# A nanobody against a toxin, one substitution at a time

Our target is a toxin, or possibly one domain of it. The site we are looking at combines a strand, the loop leading into it, and a helical surface where acidic and hydrophobic side chains lie side by side.

Here is the target: MSEKFYILSEAADQDLEDIFNFTLDKFGFDQAERYLLEIDLVFQNLIVHLELGKRRNEIKENLYSFTKDNHVIFYRVLDNHIRIVRILHGSRDIPNYF

And here is the starting nanobody: QVQLVESGGALVQPGGSLRLSCAASGFTSSIKDMRWYRQAPGKEREWVAAISSKIGFATYEDSVKGRFTISRDDARNTVYLQMNSLKPEDTAVYYCAASTQSINLIGGPEKLFDHWGQGTQVTVSS

The two are predicted to dock like this:
Amino acid sequence: MSEKFYILSEAADQDLEDIFNFTLDKFGFDQAERYLLEIDLVFQNLIVHLELGKRRNEIKENLYSFTKDNHVIFYRVLDNHIRIVRILHGSRDIPNYF
Amino acid sequence: QVQLVESGGALVQPGGSLRLSCAASGFTSSIKDMRWYRQAPGKEREWVAAISSKIGFATYEDSVKGRFTISRDDARNTVYLQMNSLKPEDTAVYYCAASTQSINLIGGPEKLFDHWGQGTQVTVSS
Repeated sequence: MSEKFYILSEAADQDLEDIFNFTLDKFGFDQAERYLLEIDLVFQNLIVHLELGKRRNEIKENLYSFTKDNHVIFYRVLDNHIRIVRILHGSRDIPNYF
Repeated sequence: QVQLVESGGALVQPGGSLRLSCAASGFTSSIKDMRWYRQAPGKEREWVAAISSKIGFATYEDSVKGRFTISRDDARNTVYLQMNSLKPEDTAVYYCAASTQSINLIGGPEKLFDHWGQGTQVTVSS
């Protein structure tokens, strides 16, 4: 049985670090930890349930998005995994980040 | 070439403690993620613990949570596994693994890990 997984692009890895540090500074470690674990759960669900994401072909081919609270997760779907491209705050001008 | 060397495995009594080390050498700048796995006799290798390279966030397999602590020393390119309250079911060869891909959270298939150590034996005898 092939195990499904996700990979973070370098930009998404940095986005996740920035989100953790912001949450840590504003709300403390327990909240930052919980939010990271919730984001991981979202990634796992997106691998299993590809229909949850919104197609974003207007931005780029094979790009999908999913909103978690105030952040929008952008990803590409591949054969047995997803590649997390960016994790952006919902207030940002999205085309400027692609 | 990246090389990973585990050390610290030993024979201990139930309830005992051990500290494992994994030192990385070679092109360590290509390593994005380092983790601990273990393989008990007759079983498949399983993930034990991971620590994020950027934020230092640690995650654990359920059966070791609260008993094991992963840590890292970036200056020495070394990860550690502090194992407390050891049980006979913790008996295994413990492996350090490294990936050139960023897998910051829980788990992931073994195929994502490009480099593996040779393992260190931990035996917890009742």

Every structure and binding effect you will meet comes from computation rather than experiment. Residues are numbered sequentially along each chain, not by an antibody scheme.

At the start, the nanobody's CDR2 lays Lys54, Ile55 and Phe57 against the target's helices, while CDR3 reaches both the helices and the strand. Each round makes a substitution in the best nanobody so far, which we call the template.

## Round 1: Gly108Lys

Engineered into the template, the Gly108Lys substitution loosens predicted binding. This CDR3 glycine only grazes the target's Glu3, and with lysine the complex cannot be placed reliably. Perhaps the loop needs glycine's flexibility, but we have no contacts to confirm that. We keep glycine.

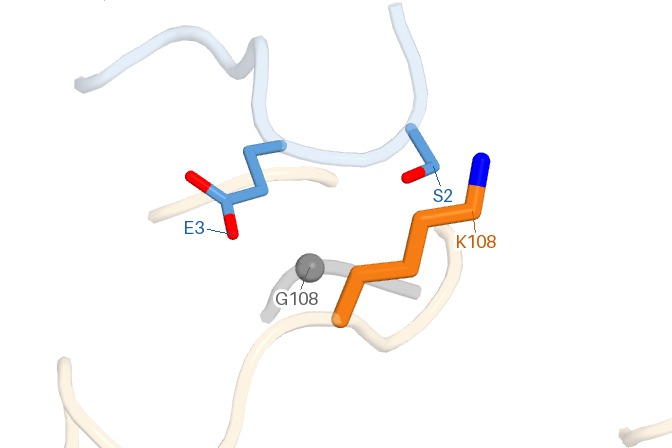
Gly108Lys beside target Ser2 and Glu3, with the old residue in gray, the new one in orange and the target's residues in blue. These views use one predicted model apiece and draw its polar contacts as dashes; the description keeps to bonds found in a majority of the models.

## Round 2: Pro109Asn

Due to Pro109Asn, the modelled interaction is undermined. The proline, also in CDR3, rests against target Glu3 and Phe5. The asparagine variant gives no trustworthy arrangement, so we can only infer that a polar amide is a poorer partner for that aromatic ring. Proline stays.

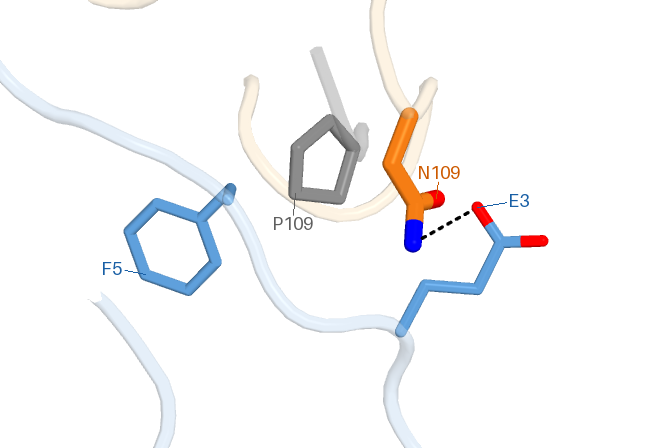
Pro109Asn with target Glu3 and Phe5.

## Round 3: Leu105Lys

Here we examine Leu105Lys, and predicted binding is diminished by it. This CDR3 leucine lies against the target's helical Leu36 and Asp40. You might expect lysine to pair with the aspartate, but no dependable binding geometry emerges. Nonpolar contact with Leu36 probably matters more, and we retain leucine.

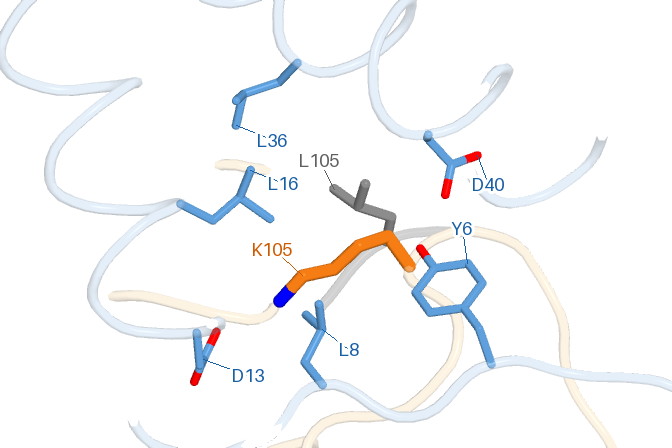
Leu105Lys among target residues including Leu16, Leu36 and Asp40.

## Round 4: Ser53Leu

Against the template, Ser53Leu likely wins on binding. Neither side chain at this CDR2 position holds a lasting contact with the toxin, so the contacts do not explain the gain. Leucine might help settle the loop that carries its neighbours Lys54 and Ile55. This variant becomes the template.

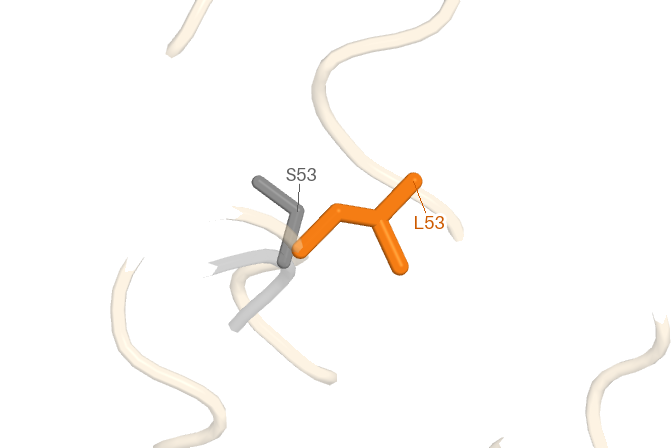
Ser53Leu, with no target residue near enough to draw.

## Round 5: Lys54Arg

Lys54Arg, compared with the template, is predicted to preserve affinity. In CDR2, lysine sits against target Asp13, Gln14 and Glu17, hydrogen bonding to Gln14 and forming a salt bridge with Glu17. Arginine keeps all this and adds salt bridges to Glu10 and Asp13.

Why no gain? Plausibly, the extra pairing only repays the cost of stripping water from the charges. We stay with lysine.

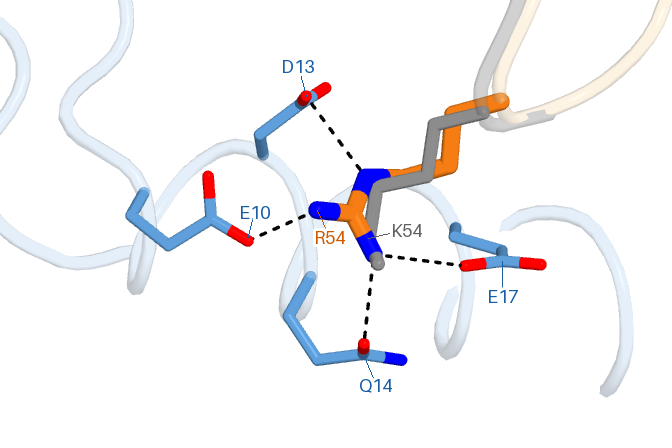
Lys54Arg facing target Glu10, Asp13, Gln14 and Glu17.

## Round 6: Ser102Gly

We try Ser102Gly, and binding drops, according to the model. This CDR3 serine touches target Leu8, shares a backbone hydrogen bond with it, and hydrogen bonds to Asp13. Glycine merely brushes target Ile7.

The nanobody's Ile103 takes over the bond to Leu8, while its Asn104 leaves target Phe5 and trades backbone pairing with Tyr6 for a different hydrogen bond. Serine seems to hold this stretch in position, and we keep it.

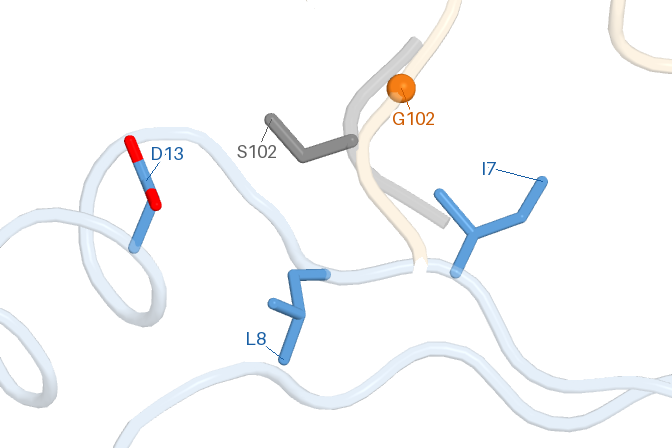
Ser102Gly with target Ile7, Leu8 and Asp13.

## Round 7: Phe113Met

Built into the template, Phe113Met tightens predicted binding considerably. Neither residue at this CDR3 position steadily touches the toxin. Elsewhere, the backbone of nanobody Leu105 gains a hydrogen bond to target Asp40, and nanobody Asn104 loses its backbone pairing with target Tyr6.

The more pliable methionine may let CDR3 seat differently, though these shifts hardly explain so large a gain. We carry Met113 forward with Leu53.

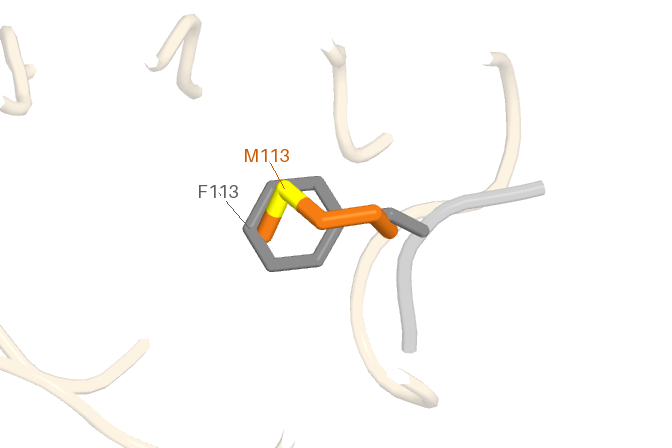
Phe113Met, with no target residue within drawing distance.

## Round 8: Pro109Ser

Due to Pro109Ser, the computed interaction is severely undermined. Serine keeps proline's contact with target Glu3 but gives up Phe5, and nanobody Ile55 loses touch with target Leu36. As with asparagine, a small polar side chain appears unable to cover the Phe5 ring. The template is unchanged.

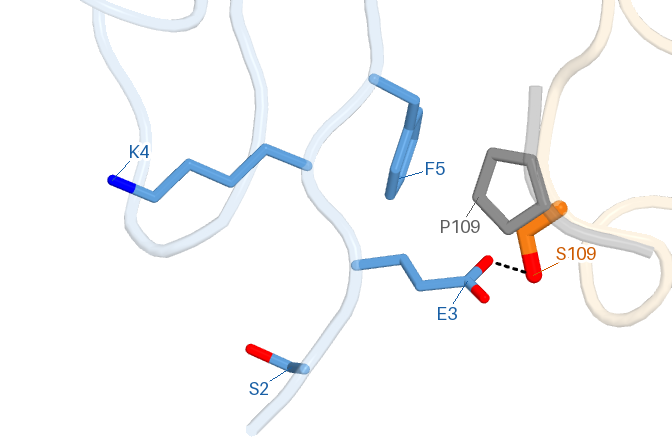
Pro109Ser alongside target Ser2, Glu3, Lys4 and Phe5.

## Round 9: Asn104Val

Now we examine Asn104Val, and expected binding is greatly diminished. This CDR3 asparagine lies along target Phe5 and Tyr6 and hydrogen bonds to the Tyr6 backbone. Valine touches Tyr6 and Ile7, but its side chain cannot make that bond.

Nanobody Ile103 gains contacts with target Leu8 and Glu10, including a backbone bond to Leu8. Meanwhile, nanobody Gln101 leaves target Ile7, and Ile55 leaves target Leu16 and Leu36. The amide probably keeps the loop aligned on the strand, so asparagine remains.

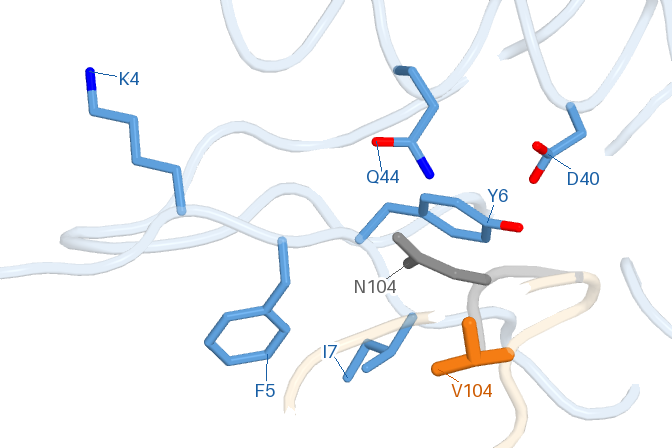
Asn104Val near target residues including Phe5, Tyr6 and Ile7.

## Round 10: Lys54Tyr

Against the template, Lys54Tyr likely loses on binding. Tyrosine leans on target Leu8, Asp13 and Leu16, abandoning the Gln14 hydrogen bond and the Glu17 salt bridge. Nanobody Ile55 also comes away from target Phe20. Since arginine is tolerated here, positive charge looks like the useful property, and lysine stays.

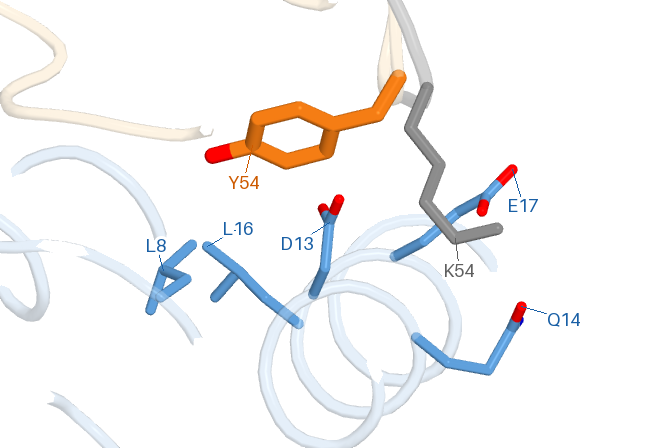
Lys54Tyr with target Leu8, Asp13, Gln14, Leu16 and Glu17.

## Round 11: Ser102Arg

Ser102Arg, compared with the template, is predicted to reduce affinity sharply. Arginine preserves the backbone bond to target Leu8 and replaces serine's hydrogen bond to Asp13 with a salt bridge. That sounds attractive, but nanobody Ile55 loses target Leu36, and the long side chain may simply fit poorly here. We keep serine.

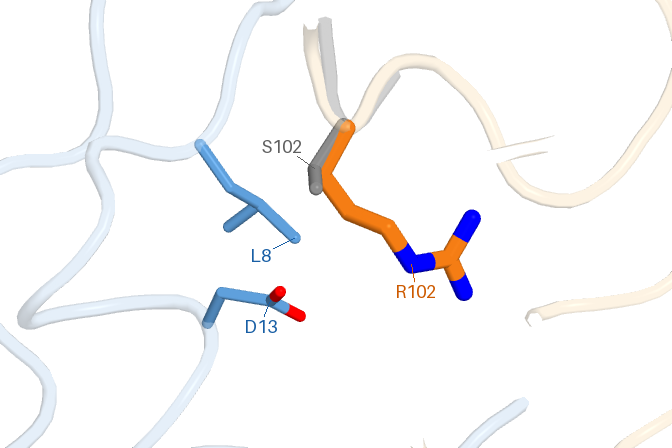
Ser102Arg beside target Leu8 and Asp13.

## Round 12: Thr59Ile

We try Thr59Ile, and modelled binding drops steeply. This CDR2 threonine scarcely reaches target Leu37. Isoleucine settles against it, but nanobody Ile106 loses its own contact with that leucine. One side chain may be displacing the other, although the exchange alone does not account for the size of the loss. Threonine stays.

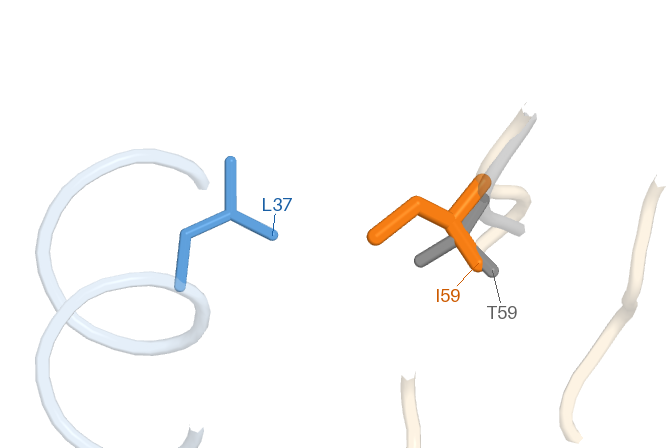
Thr59Ile next to target Leu37.

## Round 13: Ser102Gly

Engineered into a template that now carries Met113, Ser102Gly loosens predicted binding. This time the backbone bond to target Leu8 survives, but the packing on Leu8 and Asp13 and the hydrogen bond to Asp13 disappear.

Nanobody Lys32 picks up a salt bridge to Asp13, and the Ile103 backbone bonds to target Tyr6, while nanobody Lys54 and Ile55 shed some helical contacts. Backbone pairing alone is apparently not enough, so we retain serine.

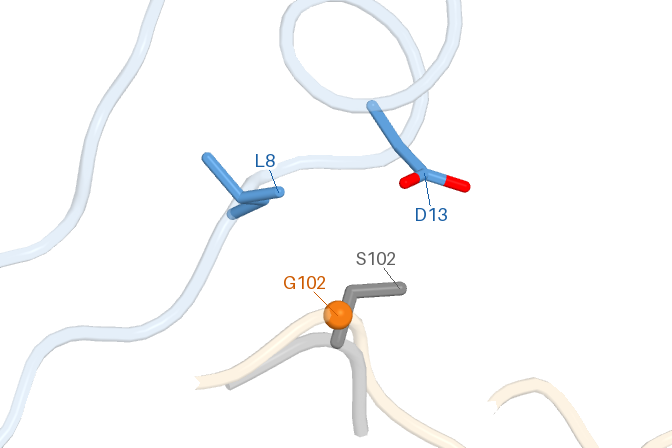
Ser102Gly with target Leu8 and Asp13.

## Round 14: Pro109Phe

Due to Pro109Phe, the predicted interaction is reinforced. Phenylalanine meets the same target residues as proline, Glu3 and Phe5. The gain comes even though nanobody Leu105 loses a backbone hydrogen bond to target Tyr6, and Ile106 parts from target Leu37.

A broad aromatic face probably covers Phe5 better, which would also fit the poor showing of asparagine and serine. Phe109 joins the template.

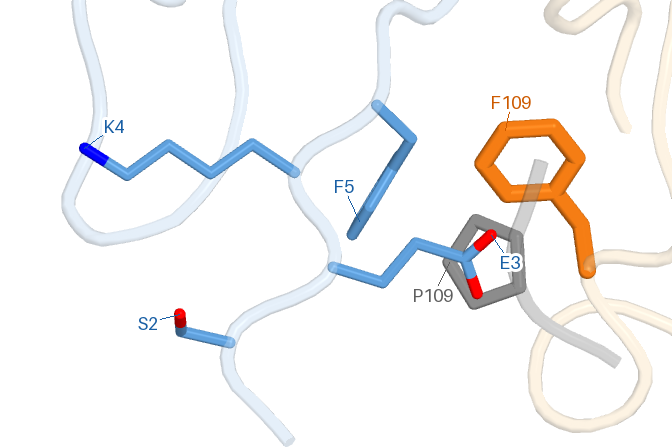
Pro109Phe alongside target Ser2, Glu3, Lys4 and Phe5.

## Round 15: Ser102Phe

Here we examine Ser102Phe, and computed binding is strongly diminished. Phenylalanine keeps the backbone bond to target Leu8 and contacts Tyr6, Leu8 and Leu16, but offers Asp13 no hydrogen bond. Nanobody Lys54 also stops packing against target Asp13 and Gln14. The ring likely crowds a polar spot, and serine stays.

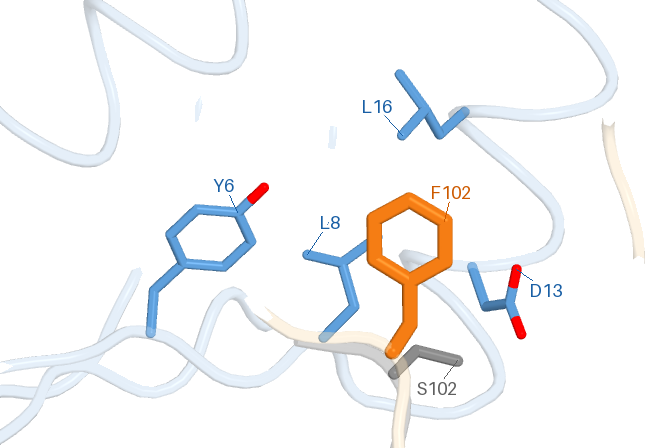
Ser102Phe among target Tyr6, Leu8, Asp13 and Leu16.

## Round 16: Ser102Arg

Against the template that now includes Phe109, Ser102Arg likely loses on binding. Arginine again keeps the backbone bond to target Leu8 and forms a salt bridge with Asp13, this time with no losses elsewhere. The contacts offer no clear cause, but the result fits a preference for a compact hydrogen bond donor. We keep serine.

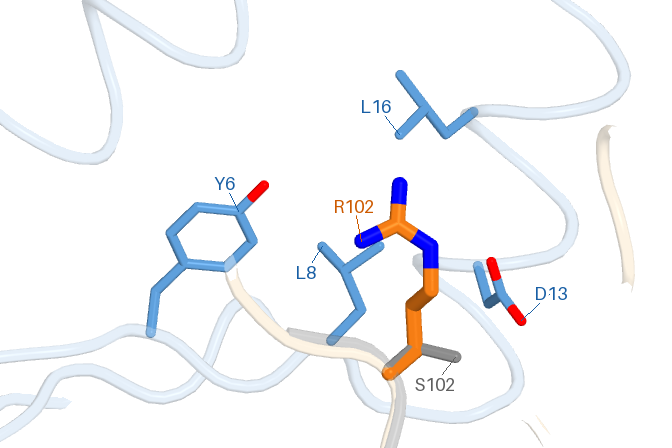
Ser102Arg among target Tyr6, Leu8, Asp13 and Leu16.

## Round 17: Gln101Gly

Gln101Gly, compared with the template, is predicted to reduce affinity by a wide margin. This CDR3 glutamine rests on Ile7 of the target strand. Glycine has no persistent contact, and the nanobody shifts on the toxin. Lost packing and a floppier backbone may both contribute, and glutamine remains.

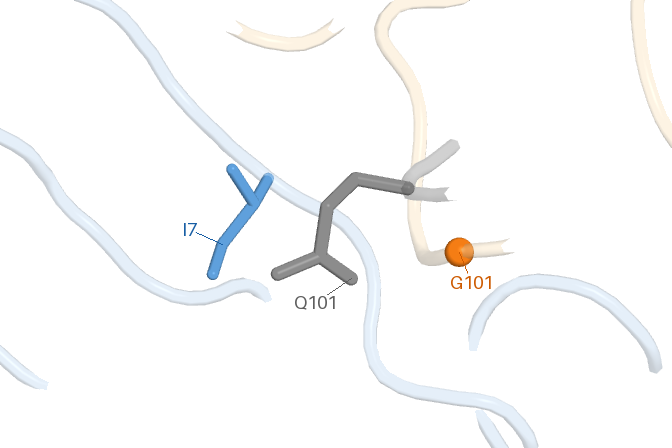
Gln101Gly next to target Ile7.

## What this target wants from a binder

The best design in our series carries Ser53Leu+Pro109Phe+Phe113Met and is predicted to bind far better than the start.

Its sequence is: QVQLVESGGALVQPGGSLRLSCAASGFTSSIKDMRWYRQAPGKEREWVAAISLKIGFATYEDSVKGRFTISRDDARNTVYLQMNSLKPEDTAVYYCAASTQSINLIGGFEKLMDHWGQGTQVTVSS

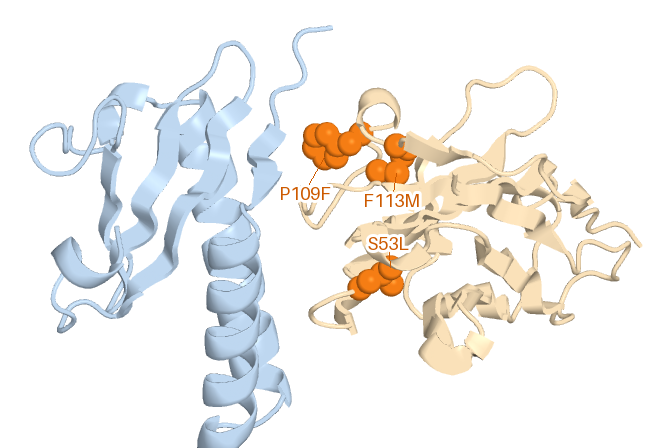
The whole final complex, with the target in pale blue, the nanobody in pale orange, and the side chains of Ser53Leu+Pro109Phe+Phe113Met as orange spheres.

Along the target's strand, the predictions favor a closely fitted CDR3. Gln101 covers target Ile7, the Asn104 amide bonds to the backbone of target Tyr6, and Ser102 pairs with target Leu8 while offering a small hydroxyl to Asp13. Position 109 does best with an aromatic ring, which joins nanobody Leu112 on target Phe5.

On the helices, they favor a positive charge at nanobody position 54, facing target Glu17, and leucine at 105, against target Leu36. The nanobody's Ile55 and Phe57 supply further hydrophobic contact, though we have not varied them. Away from direct contact, the preferred residues are leucine at 53 and methionine at 113.

The predictions argue against glycine at 101 or 102, bulk at 102, valine at 104, small polar residues at 109, lysine at 105 or 108, tyrosine at 54 and isoleucine at 59. They also suggest judging any new salt bridge or hydrophobic contact by what the rest of the interface gives up for it.